Client: The target is an Inhibitor I9 domain-containing protein from Hypocreomycetidae: MHALPILSLTILADALLNPFQFPTVPISTMTDRKKIIYTFDGIEEWQKLNHTVTVIVKEDTGSESWISDRALPPTSHPPPLTLGGIQKLQDLDGVIVKEVVEEK

The starting nanobody, numbered sequentially, is: QVQLQESGGGLVQPGGSLRLSCAASGSVSDIIAMGWYRQPPGKQREWVATISEDGNPYYADSVKGRFAISRDNAKNTVYLQMNDLKPEDTAVYYCNANTQFSDSWGQGTQVTVSS

Folding the sequences together gives this model.
């Protein structure tokens, strides 16, 4: 179920009262992010892919570093990623992505 | 920041041996692994071997059994012993050091295997 019908009603009401106020982001839209961990199939995959993975995560999250262990291949705990960022990681053959489920 | 200095390259005949060295300096505590890549003429740089800070070695299939990587932690130095060298091993060999989010590279040392 999309939030677009709700966004349309809110945008119409706002535009009638303040015609110069145009939101640059859809109302009630936030980029959904999920907490994941990532690692690699092996050492060769880590060596080949780690730079690409690091760039994807930096661009998606805005962070320059995150918790990572010192195992080989390392397991890394980045800030939450968008679904698009996660898909980019999953498209890389040899990267292992696991979603972290936090239910209380 | 990590600085890497390679040495030990040269010209050798097929079947011969060379030992490469790479000394690390600077922020060496950030290094989780060190290793070697090579760039054959006209080809992309390819992974050769990696050694963990605990001394566990890892090798590309093309060099297993012929190359041995080792390290001297007191000197922050890694070595690549290259035996039974073949013409296809001809390349510029680069030392690298992995931190968790970046790599450092040496300048490269030429290895040429030719009759």
């Amino acid at each position: 179920m999309h939030a677009l019908p709700i966004l349309s009603l809110t945008i119409l009401a706002d535009a009638l009262l303040n015609p110069f106020q145009f939101p640059t982001v859809p109302i009630s839209t936030m980029t959904d992010r999920k907490k994941i961990i990532y690692t690699f199939d092996g050492i060769e995959e880590w060596q080949k892919l780690n730079h690409t993975v690091t760039v994807i995560v930096k661009e998606d999250t805005g962070s320059e570093s995150w918790i990572s262990d010192r195992a080989l291949p390392p397991t890394s705990h980045p800030p939450p990623l968008t679904l698009g960022g996660i898909q980019k990681l999953q498209d890389l053959d040899g990267v292992i992505v696991k979603e972290v489920v936090e239910e209380k | 920041q990590v600085q890497l200095q390679e040495s030990g390259g040269g010209l050798v005949q097929p079947g011969g041996s060379l030992r490469l060295s790479c000394a690390a300096s600077g922020s060496v505590s950030d290094i989780i692994a060190m290793g070697w890549y090579r760039q054959p003429p006209g080809k992309q740089r390819e992974w050769v071997a990696t050694i963990s800070e605990d001394g566990n070695p890892y090798y590309a299939d093309s060099v297993k059994g012929r190359f041995a990587i080792s390290r001297d932690n007191a000197k922050n130095t890694v070595y690549l012993q290259m035996n039974d060298l073949k013409p296809e091993d001809t390349a510029v060999y680069y030392c690298n050091a992995n931190t968790q989010f970046s790599d450092s590279w040496g300048q490269g040392t030429q290895v040429t295997v030719s009759s």

Consultant: All structures and binding effects here are a model's predictions, not measurements.

Client: Would you be able to tell me whether tryptophan in place of Ile32, with tyrosine in place of Asn98, damages the interface?

Consultant: Yes, predicted binding suffers greatly. In the binder's CDR1, Ile32 rests against target Trp46, Arg70 and Leu72; tryptophan keeps only Arg70 of these, adding Ser68 and Pro74. Tyr98 in CDR3 preserves a hydrogen bond to target Gln47, but binder Gln100 loses its bonds to the target backbone, suggesting the rings displace the loop.

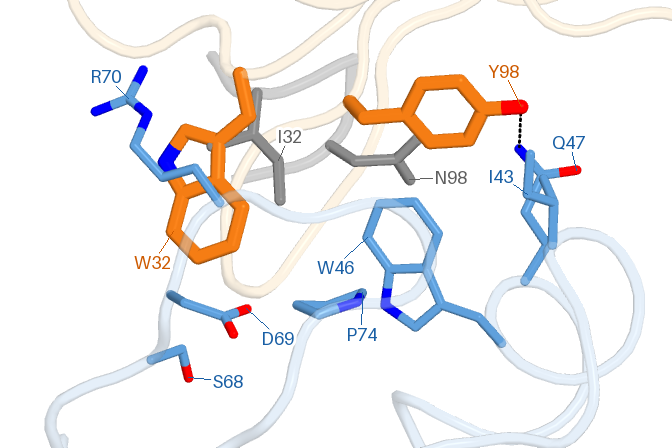
Trp32 and Tyr98 near Trp46, Gln47 and Arg70, with old side chains gray, new ones orange and target residues blue. In every panel, a dashed line is a polar contact in that particular model; the text follows the consensus of the predictions, so the two can differ.

Client: Is aspartate in place of Glu53, with proline in place of Asn98, harmful or helpful?

Consultant: Very harmful, by prediction. Asp53 in CDR2 retains the salt bridge to target Arg70. Pro98 still touches target Trp46 but cannot donate a hydrogen bond, and the link from this position to Gln47 disappears. New bonds elsewhere apparently don't compensate.

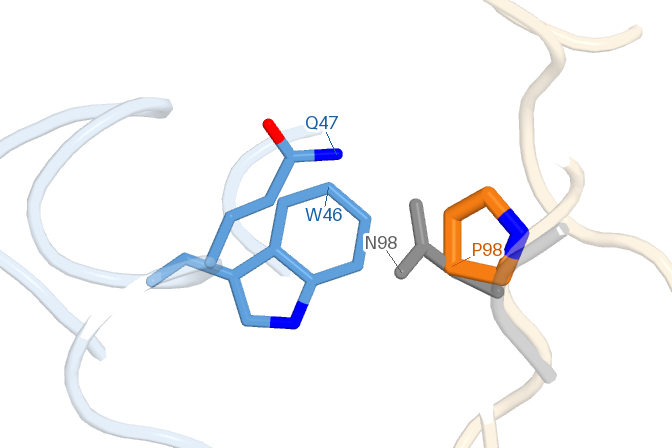
Pro98 with target Trp46 and Gln47.

Client: Characterise the outcome of phenylalanine in place of Ile32 and glycine in place of Asn98.

Consultant: Impaired binding is expected. Phe32 keeps isoleucine's contacts and adds target Pro74, but glycine has no side chain to offer Trp46 or Gln47. Binder Ala33 also loses its packing.

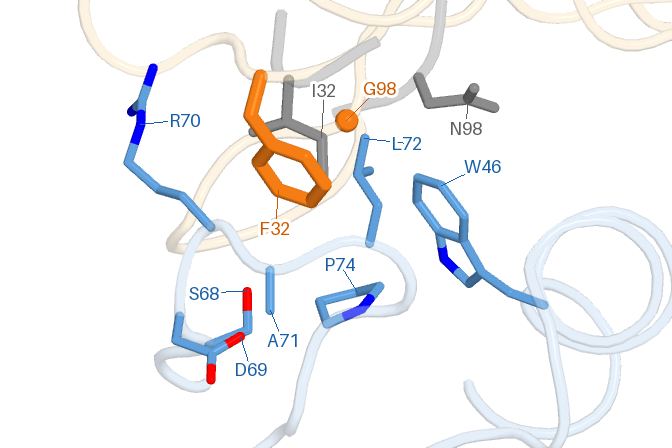
Phe32 and Gly98 with target Trp46, Arg70, Leu72 and Pro74.

Client: Does leucine in place of Ser29, with glutamine in place of Asn96, damage the interface?

Consultant: No, it likely benefits binding, and this becomes the best design so far. Leu29 in CDR1 keeps serine's backbone bond to target Arg70. In CDR3, Asn96 only grazes target Gln47, whereas the longer glutamine hydrogen-bonds to it. That may help, though the mutations aren't tested separately.

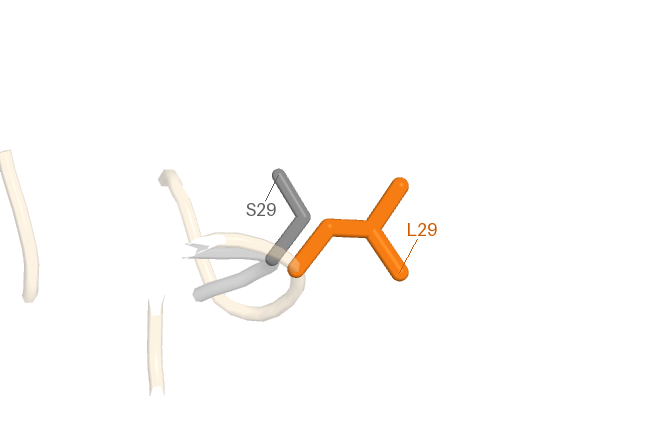
Leu29, with no target residue close enough to draw.

Client: Is proline in place of Ile31, with glutamine in place of Ser52, harmful or helpful?

Consultant: Severely harmful in the model, which finds no reliable binding arrangement. Ile31 bonds to target Arg70 through its backbone, which proline might distort. Ser52 in CDR2 lies against target Leu72, where glutamine may be too long.

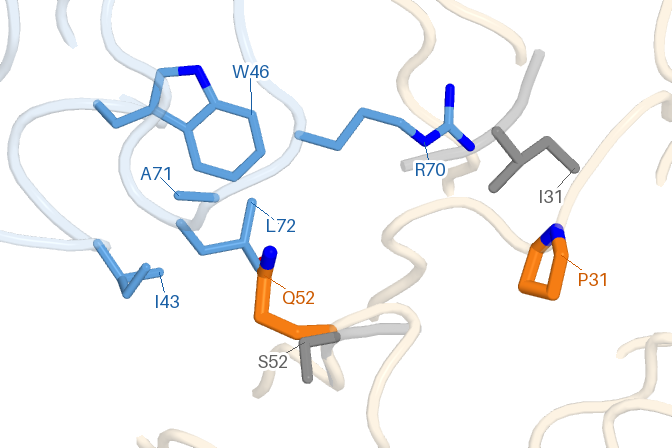
Pro31 and Gln52 laid onto the earlier pose, near target Arg70 and Leu72.

Client: Characterise arginine in place of Glu53 and serine in place of Tyr58.

Consultant: Greatly impaired predicted binding, with no dependable placement on the target. Arginine would put a positive charge by target Arg70, where glutamate forms a salt bridge. Serine removes the CDR2 ring covering target Ile43. Either could be responsible.

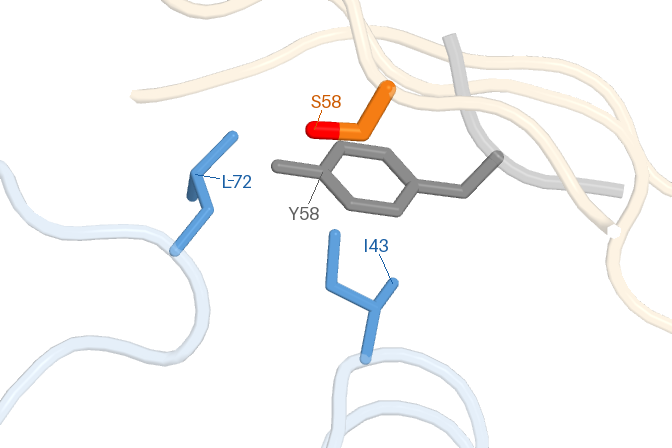
Ser58 with target Ile43 and Leu72.

Client: Can you tell me whether threonine in place of Ser52, with tyrosine in place of Phe101, damages the interface?

Consultant: No, binding likely improves, and both mutations join Leu29 and Gln96 in the best design so far. Threonine keeps serine's contact with target Leu72 and, with an extra methyl, also reaches Ile43, plausibly filling a small hydrophobic gap. The CDR3 ring at 101 moves from target Ser65 and Trp66 to Ile67.

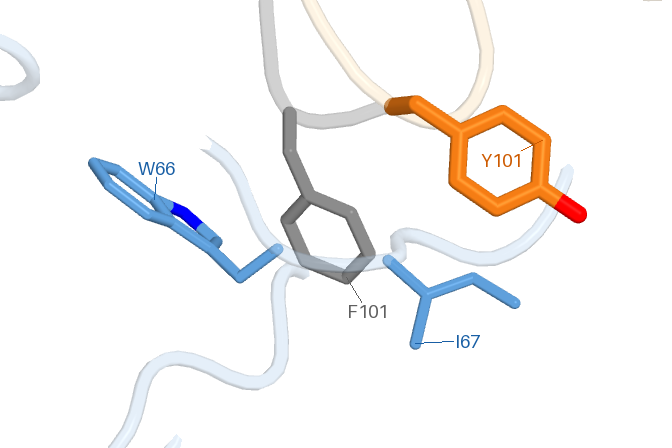
Tyr101 near target Trp66 and Ile67, with the old binder laid onto the new pose.

Client: Is tyrosine in place of Ile32, with phenylalanine in place of Asn98, harmful or helpful?

Consultant: Markedly harmful, the model suggests. Tyr32 adds target Leu72 to isoleucine's current partners, Trp46, Arg70 and Pro74, but binder Ile31 and Gln100 lose bonds to Arg70. Phe98 touches target Gln47 but lacks the polar group to hydrogen-bond with it.

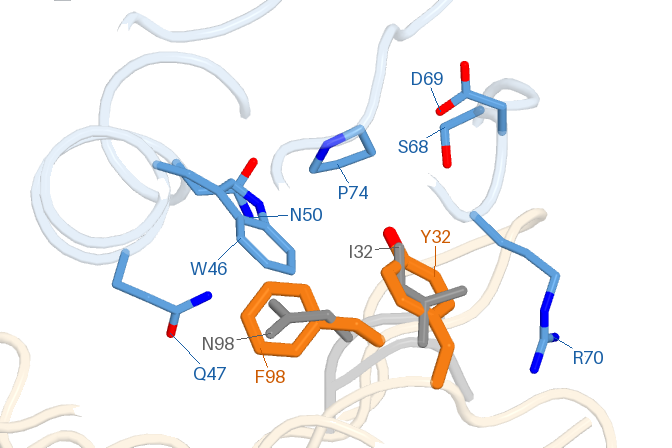
Tyr32 and Phe98 with target Trp46, Gln47, Arg70 and Pro74.

Client: Characterise tryptophan in place of Ile31 and tyrosine in place of Thr52.

Consultant: Severely impaired binding is predicted, and no convincing complex emerges. Ile31's link to target Arg70 uses only backbone, so a ring offers no obvious gain. Tyrosine may overfill threonine's space by target Ile43 and Leu72.

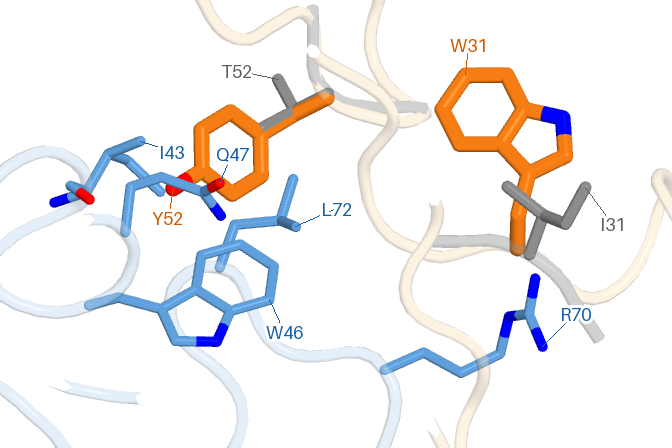
Trp31 and Tyr52 laid onto the earlier pose, near target Ile43, Arg70 and Leu72.

Client: Does serine in place of both Thr52 and Glu53 damage the interface?

Consultant: Yes, binding likely suffers. Ser52 keeps target Leu72 but no longer reaches Ile43, and the short, uncharged Ser53 gives up the salt bridge to Arg70. Both losses may contribute.

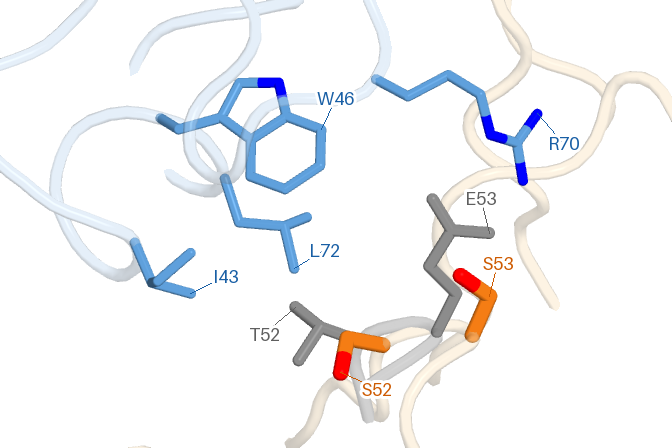
Ser52 and Ser53 with target Ile43, Arg70 and Leu72.

Client: Is serine in place of Ala33, with methionine in place of Thr52, harmful or helpful?

Consultant: Strongly harmful, as modelled. Ala33 in CDR1 sits against target Trp46, which the more polar serine only brushes. Met52 adds Trp46 to threonine's contacts, but binder Asp54, Gln100 and Asp103 each lose an interaction, perhaps because its length shifts the fit.

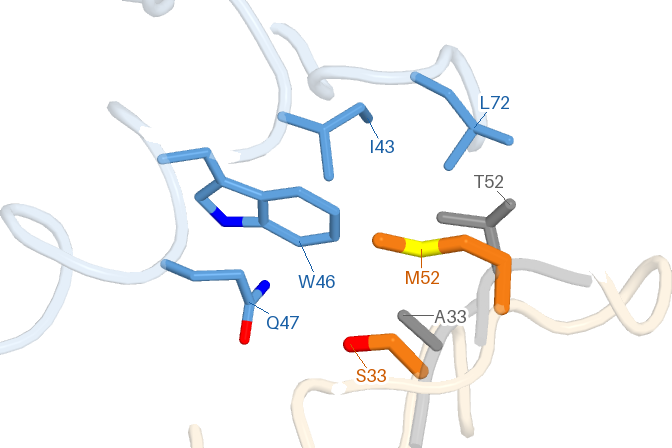
Ser33 and Met52 with target Ile43, Trp46 and Leu72.

Client: Characterise serine in place of Ile32 and methionine in place of Tyr58.

Consultant: Much weaker predicted binding. Serine abandons isoleucine's packing on target Trp46, Arg70 and Pro74, probably leaving that patch poorly covered. Met58 still meets target Ile43, but binder Asp61 now approaches target Glu44, bringing negative charges together.

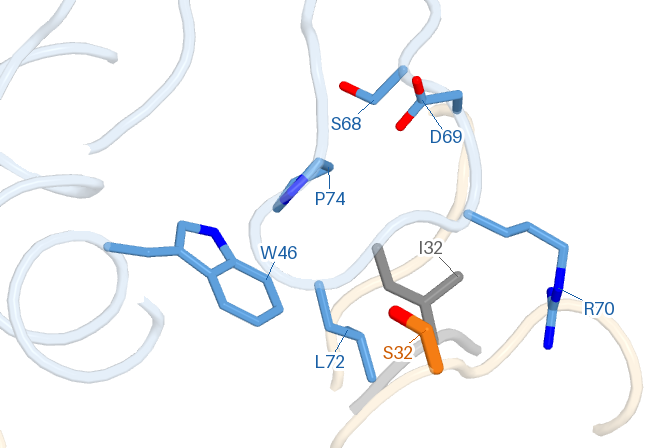
Ser32 with target Trp46, Arg70, Leu72 and Pro74.

Client: Would tyrosine in place of Ile32, with tryptophan in place of Tyr101, damage the interface?

Consultant: Yes, predicted binding falls sharply. Both rings touch more of the target, Tyr32 adding Leu72 and Trp101 adding Trp66. Yet binder Leu29 loses its bond to target Arg70, and Gln100 one to Ser68. The bulk may disturb neighbouring contacts.

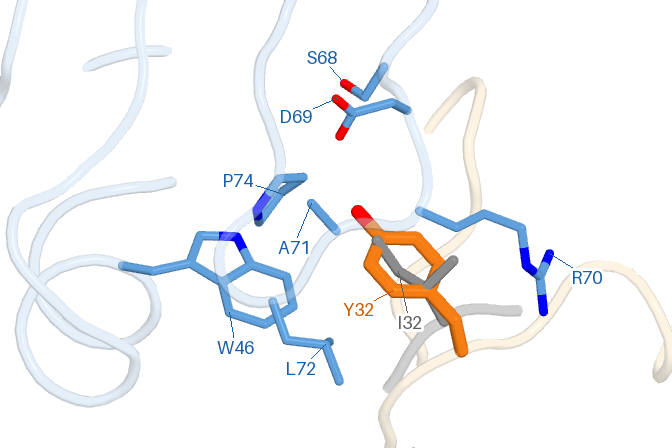
Tyr32 with target Trp46, Arg70, Leu72 and Pro74.

Client: Is valine in place of Ile31, with arginine in place of Tyr59, harmful or helpful?

Consultant: Neither; it is predicted to be roughly neutral, so the best design so far stays. Valine, branched like isoleucine, preserves the backbone bond to target Arg70. Tyr59 in CDR2 only skims target Glu44, and arginine forms no lasting contact despite its complementary charge.

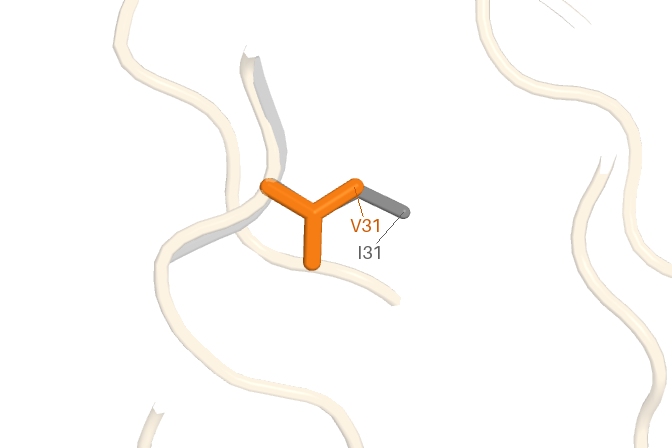
Val31, with no target residue near enough to show.

Client: Characterise histidine in place of Gln100 and tryptophan in place of Tyr101.

Consultant: Impaired binding is expected. Gln100 hydrogen-bonds to target Ser68 and Arg70, while the less flexible histidine keeps only the backbone-to-backbone bond with Ser68. Trp101 rests on target Ile67 as tyrosine does, so the lost glutamine bonds seem the likelier cause.

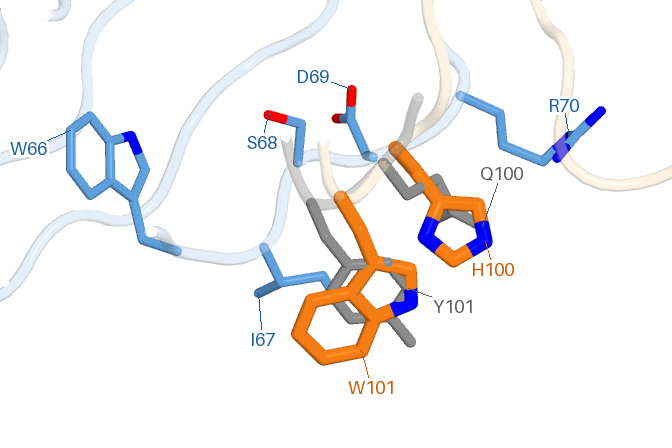
His100 and Trp101 with target Ile67, Ser68 and Arg70.

Client: Does glycine in place of Asp30, with phenylalanine in place of Tyr101, damage the interface?

Consultant: Yes, binding likely suffers. Position 30 in CDR1 hardly meets target Arg70 either way, and Phe101 still lies on Ile67. Binder Gln100 trades one bond to target Ser68 for packing, but the contacts don't clearly explain the decline.

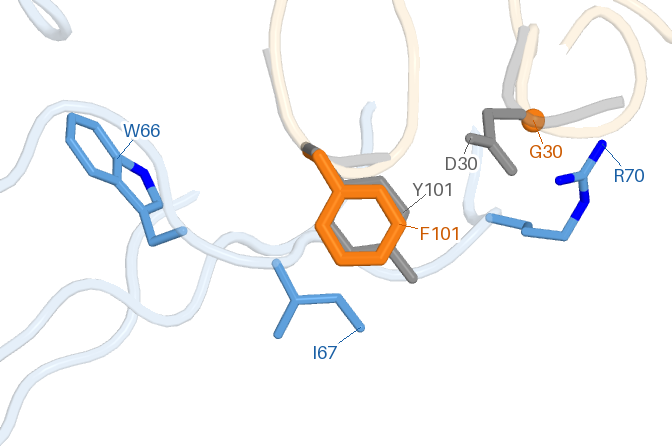
Gly30 and Phe101 with target Trp66, Ile67 and Arg70.

Client: Which design comes out best?

Consultant: The one carrying Leu29, Thr52, Gln96 and Tyr101, predicted to bind far better than the start, with a confidently modelled interface: QVQLQESGGGLVQPGGSLRLSCAASGSVLDIIAMGWYRQPPGKQREWVATITEDGNPYYADSVKGRFAISRDNAKNTVYLQMNDLKPEDTAVYYCQANTQYSDSWGQGTQVTVSS

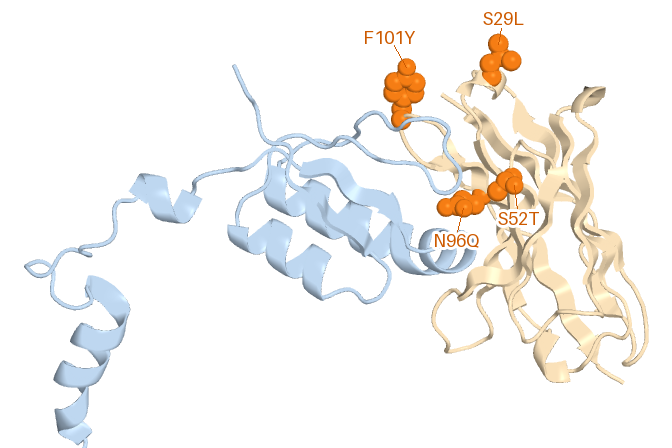
The final complex, target pale blue and binder pale orange, with changed side chains as orange spheres.

Client: What does this target want from a binder?

Consultant: The predictions favor compact packing surrounded by polar bonds, though paired mutations make single-position preferences inferences. On the binder, that means aliphatic Ile32 and small Ala33 against target Trp46, Thr52 spanning target Ile43 and Leu72, and tyrosines at 58 and 101 covering target Ile43 and Ile67.

Target Arg70 suits an acidic Glu53 and backbone bonds from binder positions 29 and 31. Binder Gln100 ties it to Ser68. Target Gln47 suits polar partners: Asn98, Thr50 and framework Tyr37, with the binder's Trp47 packed alongside.

The predictions argue against aromatics or serine at 32, long or bulky side chains at 52, losing the negative charge at 53, and replacing the amides at 98 and 100. Extra contact area is not favored when the surrounding hydrogen bonds give way.